# A nanobody against 5-carboxymethyl-2-hydroxymuconate Delta-isomerase

The target is 5-carboxymethyl-2-hydroxymuconate Delta-isomerase from Betaproteobacteria.

Target sequence: MPHLIVEYSENLTQFDPSACLAAANVALVASGHFEEVDVKSRAHCISTFRIGEQPNGRAFVAARLFILSGRSLQIKQDLSLRILQTLQEQVPSGTGMATQISVEVVDIDRGCYAKVVVEG

Starting nanobody, numbered sequentially along the chain: QVQLQESGGGLVQAGGSLRLSCAASGSTDGIRLTGWYRQAPGKQRELLASIIDWGHAAYADSVKDRFTISRDNAKNTVYLQINSLKPEDTAVYYCNSVVLQSNGDYKFYWGQGTQVTVSS

This is the structural model for those sequences.
Amino acid sequence: MPHLIVEYSENLTQFDPSACLAAANVALVASGHFEEVDVKSRAHCISTFRIGEQPNGRAFVAARLFILSGRSLQIKQDLSLRILQTLQEQVPSGTGMATQISVEVVDIDRGCYAKVVVEG
Amino acid sequence: QVQLQESGGGLVQAGGSLRLSCAASGSTDGIRLTGWYRQAPGKQRELLASIIDWGHAAYADSVKDRFTISRDNAKNTVYLQINSLKPEDTAVYYCNSVVLQSNGDYKFYWGQGTQVTVSS
Repeated sequence: MPHLIVEYSENLTQFDPSACLAAANVALVASGHFEEVDVKSRAHCISTFRIGEQPNGRAFVAARLFILSGRSLQIKQDLSLRILQTLQEQVPSGTGMATQISVEVVDIDRGCYAKVVVEG
Repeated sequence: QVQLQESGGGLVQAGGSLRLSCAASGSTDGIRLTGWYRQAPGKQRELLASIIDWGHAAYADSVKDRFTISRDNAKNTVYLQINSLKPEDTAVYYCNSVVLQSNGDYKFYWGQGTQVTVSS
């Protein structure tokens, strides 16, 4: 842990998901709440989506950060805002596309989490 | 409805120090995260340090041991102490605040910037 999952609508044609994940990982490491090597992120391009009742001109970037339970609400708010800041910097502005950006921090039950490292 | 005003920039010799101030006015109760950025001519704006409303600070690796961010809640002011300055630190320094709105969304507000020039 942690895992960051970023979903974005495919109509964001100028959005660079690889650069976004790199910047998000830097922000997560800089937060001081995680070991650098444990921060894992990925992005999914969403081809089938709808925002409200209009078919065009609207886009989204939605991130979920999964972390082990036990952190305070203040720490979780810190993480959500820092990821939001990163995502906002990575989404092109002035393109005519109204883009909603959201971040969730999701607790994973610490007692139900298992992990092993396999050496290379 | 938040206005940010940077101050404290100027001309300084290499090895010197400055303390930059970001004074917030207007509807400041919603400020959750404030960051200091810089932008040199021809370069992209980079995040240097940020501080959340309850005091946790984070830093870019490039400035980690030379810069310190702090906040004075009574003055609605966030400071960036910049030490051991080098000519490559020459840039316009901006502050930015992430502000919770009444509808539950966030807005980003920028100051106009303060010039820092480091002579060799």

All structures and binding outcomes here are computed, not measured.

## The target's Gln74 to Glu89 helix

The first mutant is W54Y, in CDR2, where the binder's Trp54 lies against target Gln74 and Ile75 and hydrogen-bonds to the Gln74 backbone. In this variant, predicted binding is about as strong as in the starting design, which remains the template, the best design so far. Tyrosine keeps the hydrogen bond and trades Ile75 for target Asp78, so one polar aromatic apparently stands in for the other.

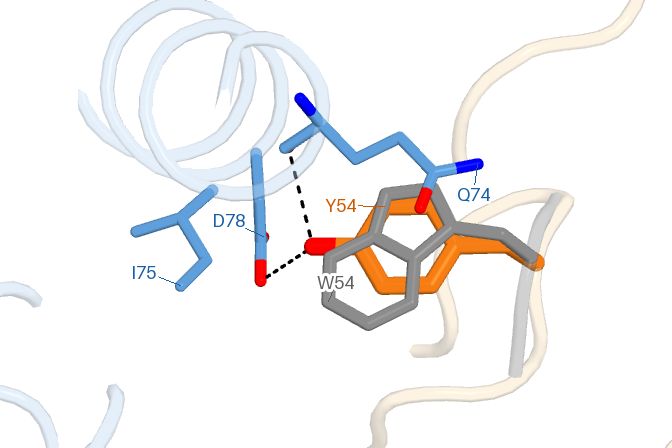
W54Y, with the old side chain in gray, the new one in orange, and target Gln74, Ile75 and Asp78 in blue. Dashes in these pictures mark polar contacts in a single prediction; the description keeps to bonds found in a majority of the models.

W54L replaces the same ring beside target Gln74 and Ile75 with a branched aliphatic group. Basically, it pushes predicted binding downward. The model finds no reliable placement for this mutant, so there are no contacts to explain the loss.

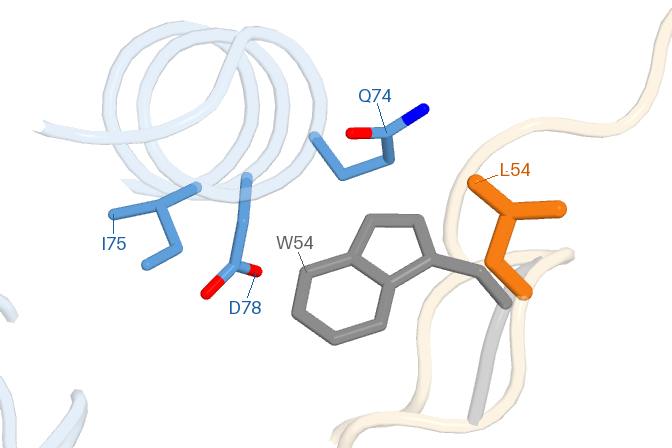
W54L beside target Gln74, Ile75 and Asp78.

N96Y enlarges a CDR3 asparagine that only grazes target Gln85. It is expected to leave binding about as is, and the template stays. Tyr96 packs against and hydrogen-bonds to Gln85, and binder Arg45 gains a salt bridge to target Glu89. However, binder Tyr37 loses its hydrogen bonds to both target residues and its packing with Glu89, so gains and losses probably cancel.

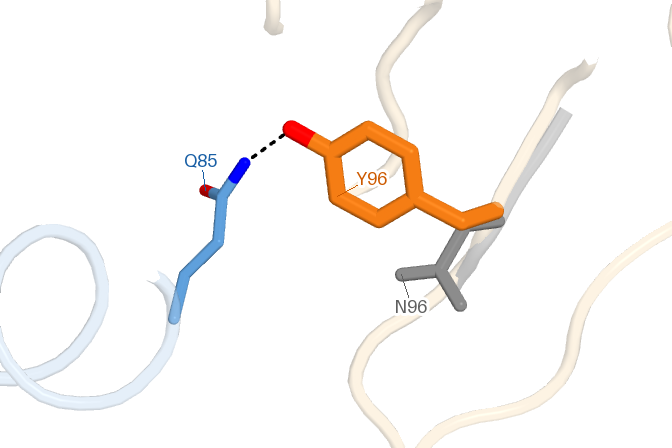
N96Y beside target Gln85.

I52F puts a ring in place of the CDR2 isoleucine resting on target Asp78. My reading of the prediction is that it weakens binding severely. No convincing pose emerges, perhaps because phenylalanine is too bulky this close to the helix.

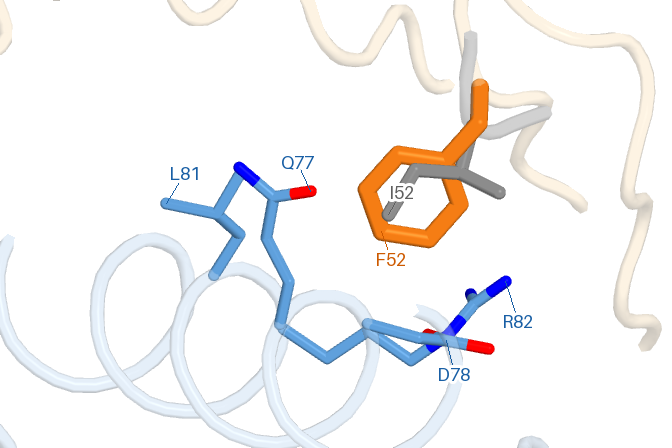
I52F with target Gln77, Asp78, Leu81 and Arg82.

W54Q swaps the tryptophan on target Gln74 and Ile75 for a flexible amide. In this variant, the modelled association is weaker than in the template. Binder Gln54 still touches Gln74, but the backbone hydrogen bond and the Ile75 contact go with nothing in return, which may account for the loss.

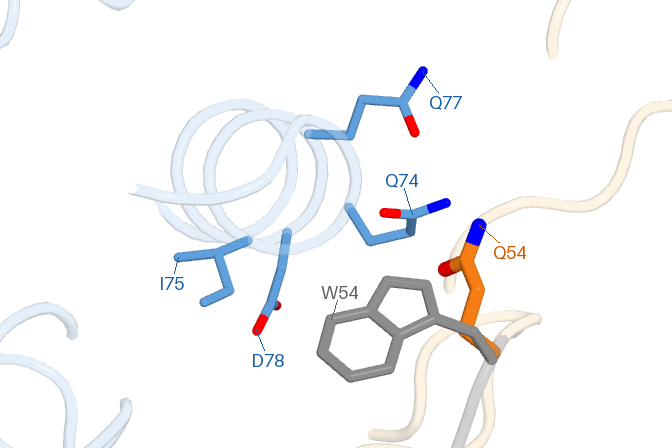
W54Q with target Gln74, Ile75, Gln77 and Asp78.

F108Y adds a hydroxyl to the CDR3 ring that sits against target Leu84, Gln85 and Gln88. It pushes computed binding sharply downward. The nanobody no longer docks with confidence, and I suspect the hydroxyl finds neither room nor a partner there.

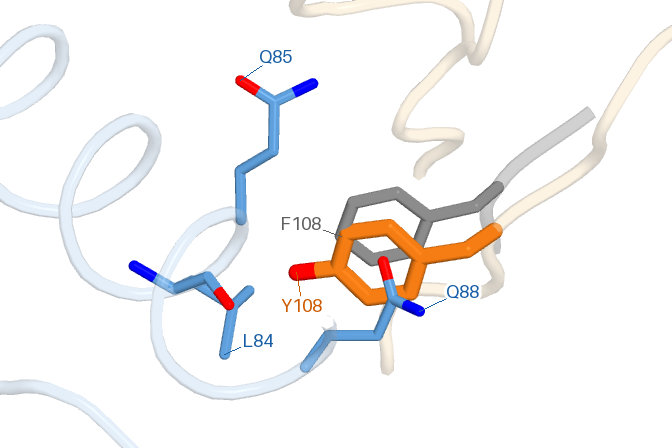
F108Y with target Leu84, Gln85 and Gln88.

V98I lengthens a CDR3 valine that scarcely reaches target Leu81. It is expected to improve binding, and this mutant becomes the template. Ile98 packs against target Gln85, so the extra carbon plausibly fills a gap. The gain comes even though binder Trp54 lets go of target Ile75 and its hydrogen bond to the Gln74 backbone.

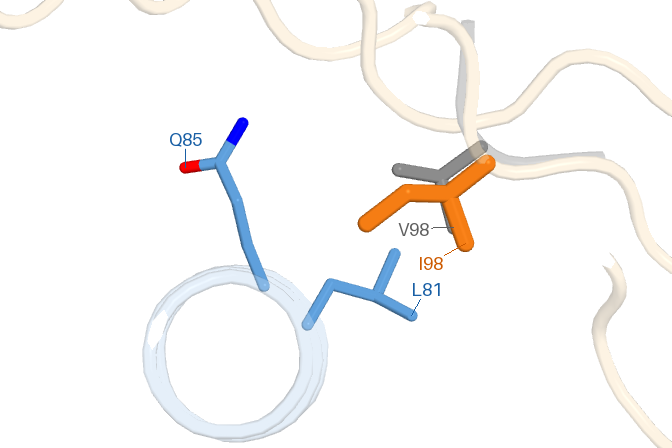
V98I with target Leu81 and Gln85.

## Around target Ala30, Asp78 and Arg82, and the CDR3 tip

A58F enlarges a CDR2 alanine in glancing contact with target Ala30 and Arg82. My guess from the model is that it weakens binding, so alanine stays. Phe58 does lean on Ala30, but binder Leu33 comes away from Arg82, suggesting that the ring makes its contact at a neighbour's expense.

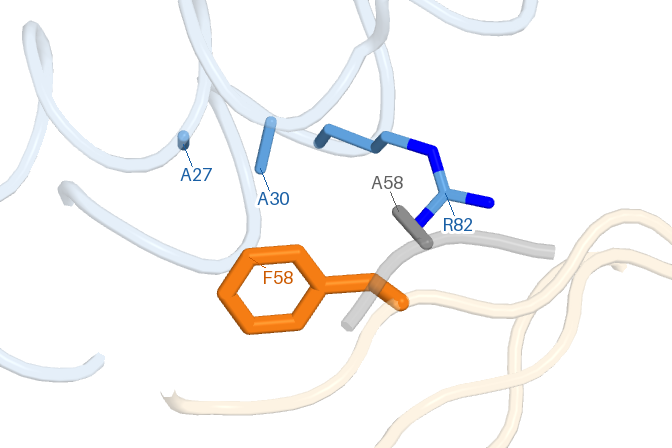
A58F with target Ala27, Ala30 and Arg82.

L33W alters the CDR1 leucine, which in this template touches target Leu81, Arg82 and Gln85. In this variant, predicted binding is stronger, and the substitution joins V98I in the template. Trp33 spreads across target Asp78, Leu81 and Arg82 and hydrogen-bonds to Asp78. An indole probably suits this patch because it offers both a broad face and a donor for the carboxylate.

The pose also shifts, which may contribute. Binder Ser50 gains a hydrogen bond to target Asp78, binder Leu47 meets target Ala30, and binder Arg45 forms a salt bridge with target Glu89. In exchange, the binder's Tyr37 leaves Glu89 and its His56 stops hydrogen-bonding to Asp78.

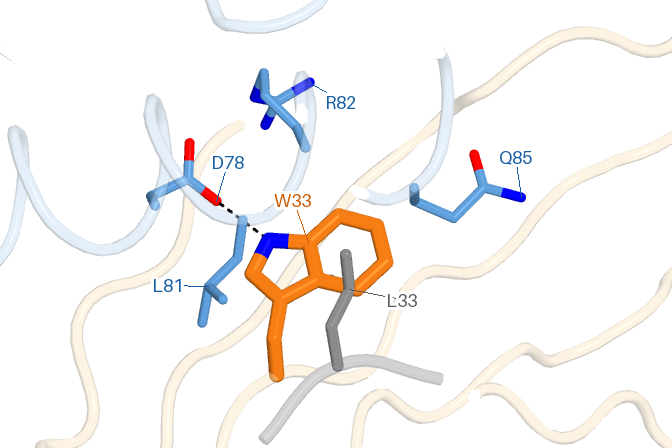
L33W with target Asp78, Leu81, Arg82 and Gln85.

N103S shortens a CDR3 asparagine that has no lasting contact with the target. Basically, predicted binding goes nowhere, and the template is kept. Serine makes no stable contact either, as one would expect outside the interface.

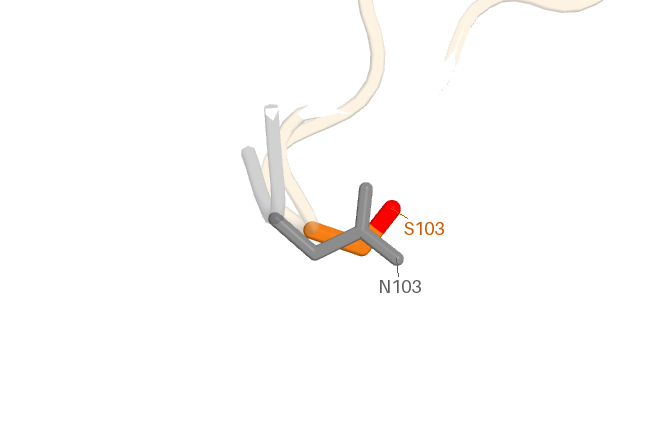
N103S, with no target residue near enough to draw.

I52T changes the isoleucine that now spans target Gln74, Gln77 and Asp78. It is expected to weaken binding greatly. Of those contacts, Thr52 keeps only Asp78. Threonine is also beta-branched, but it seems too short and polar to cover the same surface.

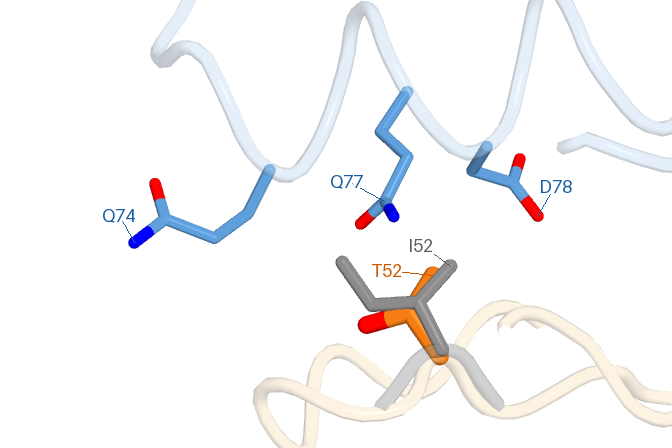
I52T with target Gln74, Gln77 and Asp78.

W33R puts a positive charge in place of the indole on target Asp78, Leu81 and Arg82. I take the prediction to mean much weaker binding. No dependable pose is found. Arginine could in principle pair with Asp78, but it would sit near the like-charged Arg82 and probably cannot cover Leu81 as leucine and tryptophan do.

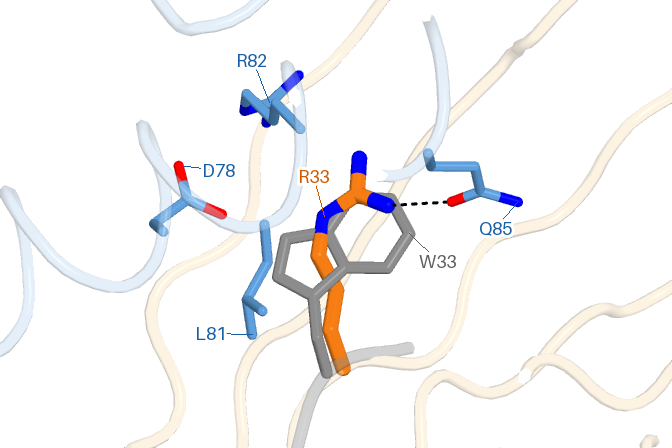
W33R with target Asp78, Leu81, Arg82 and Gln85.

I52N brings an amide to where isoleucine meets target Gln74, Gln77 and Asp78. In this variant, computed binding is far weaker than in the template. Asn52 merely brushes Gln74 and Asp78. Binder Asp53 also loses its hydrogen bond to Gln77, while binder Leu47 and His56 lose their packing with target Ala30 and Gln74, respectively. Taken with phenylalanine and threonine, this suggests that the position needs a medium-sized nonpolar side chain.

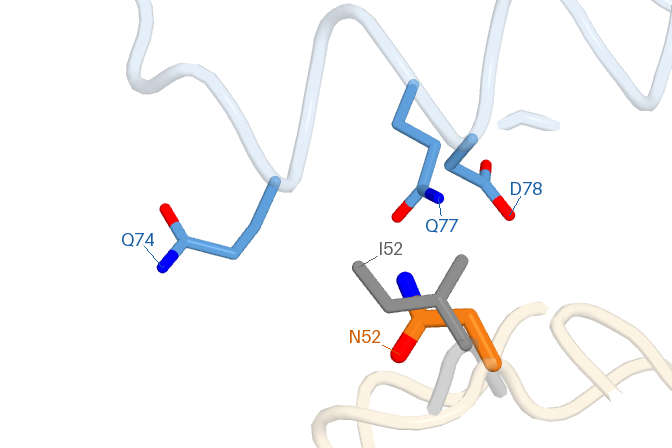
I52N with target Gln74, Gln77 and Asp78.

S50W replaces the small CDR2 serine that hydrogen-bonds to target Asp78 and Arg82. It drives predicted binding steeply downward. The model cannot settle on a pose, likely because the hydroxyl is gone and the indole crowds a closely fitted spot.

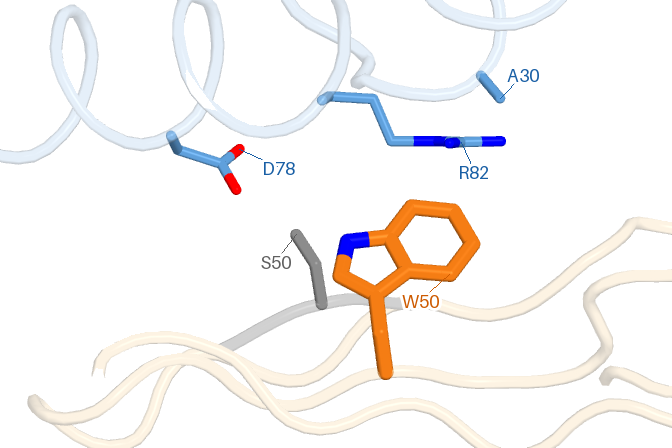
S50W with target Ala30, Asp78 and Arg82.

## The edges at target Gln74 and Leu84

W54G removes the side chain that now rests on target Leu73 and Gln74 without a hydrogen bond. It is expected to improve binding, and it enters the template. Gly54 hardly touches Gln74, but the backbone of binder His56 gains a hydrogen bond to that residue. Since leucine and glutamine fare poorly here, the benefit may come from glycine's backbone freedom more than from reduced size. Those two mutants precede the pose shift, though, so the comparison is imperfect.

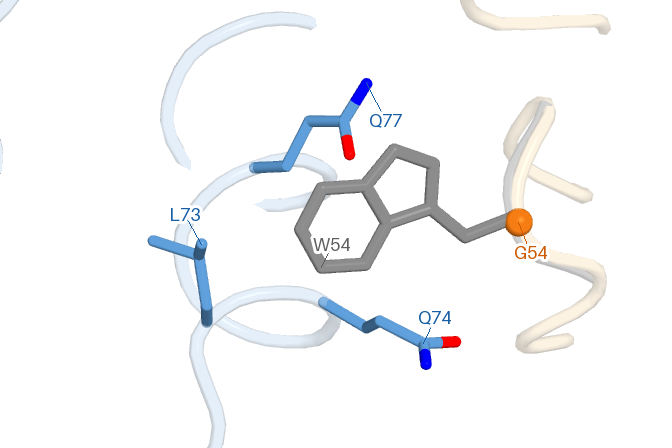
W54G with target Leu73, Gln74 and Gln77.

Y106F takes the hydroxyl off a CDR3 ring lying on target Leu81 and Leu84. My guess from the model is that binding is essentially unchanged, so tyrosine stays. Phe106 keeps both leucine contacts, which suggests that the ring does the work. The backbone hydrogen bond from binder His56 to target Gln74 disappears at no evident cost, so that bond alone may not explain the glycine result.

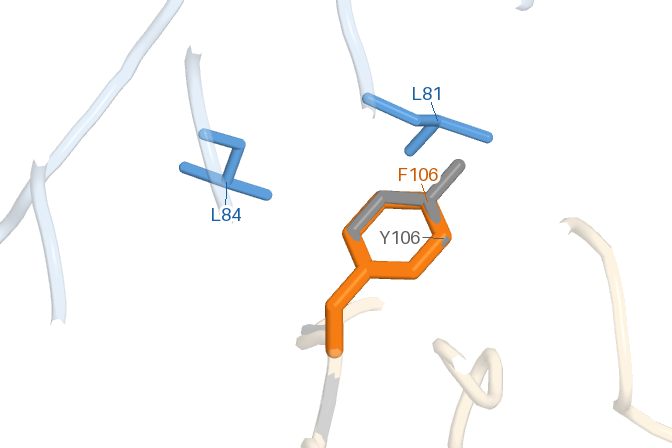
Y106F with target Leu81 and Leu84.

Y106R exchanges the same ring on target Leu81 and Leu84 for a long, charged chain. In this variant, predicted binding is weaker than in the template. Arg106 keeps Leu84 but loses Leu81, and new packing between binder Asn96 and target Gln85 apparently does not compensate. The two leucines seem to prefer an aromatic cover.

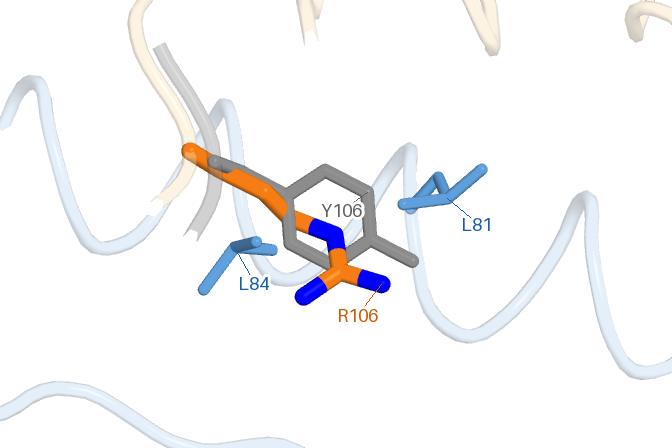
Y106R with target Leu81 and Leu84.

## The whole interface

The best design is L33W+W54G+V98I. It is predicted to bind far better than the starting nanobody, with a confidently modelled interface.

Final sequence: QVQLQESGGGLVQAGGSLRLSCAASGSTDGIRWTGWYRQAPGKQRELLASIIDGGHAAYADSVKDRFTISRDNAKNTVYLQINSLKPEDTAVYYCNSIVLQSNGDYKFYWGQGTQVTVSS

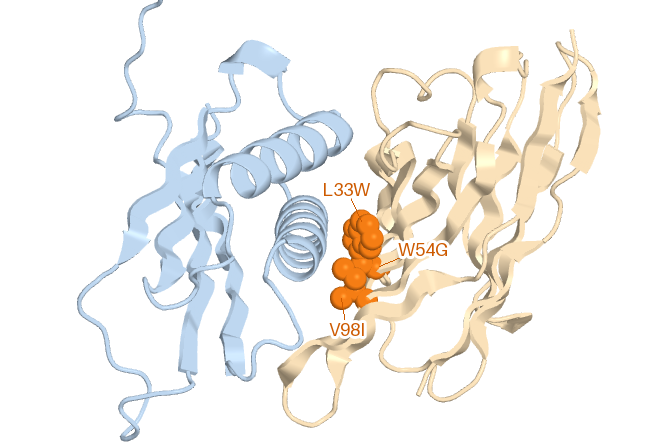
The final complex, with the target in pale blue, the binder in pale orange, and side chains that differ from the start as orange spheres.

The predictions favor a binder that covers the target's Gln74 to Glu89 helix with closely fitted nonpolar side chains and satisfies its polar groups. Around target Asp78 and Arg82, that means tryptophan at binder position 33, a small hydrogen-bonding serine at 50 and isoleucine at 52. In this pose, glycine is preferred to tryptophan at 54. Over target Leu81, Leu84 and Gln85, the preferences are isoleucine at 98, tyrosine or phenylalanine at 106, and phenylalanine at 108.

Around that core, binder Asp53, Tyr37 and Trp110 hydrogen-bond to target Gln77, Gln85 and Glu89, respectively. The backbones of binder Tyr59 and Ala60 pair with those of target Gly32 and Ala30. No substitution tests these supporting positions directly.

The predictions argue most strongly against arginine at binder position 33, bulk at 50, an aromatic or polar residue at 52, and an added hydroxyl at 108. They also disfavor phenylalanine at 58, arginine at 106 and, at least in the starting design, leucine or glutamine at 54.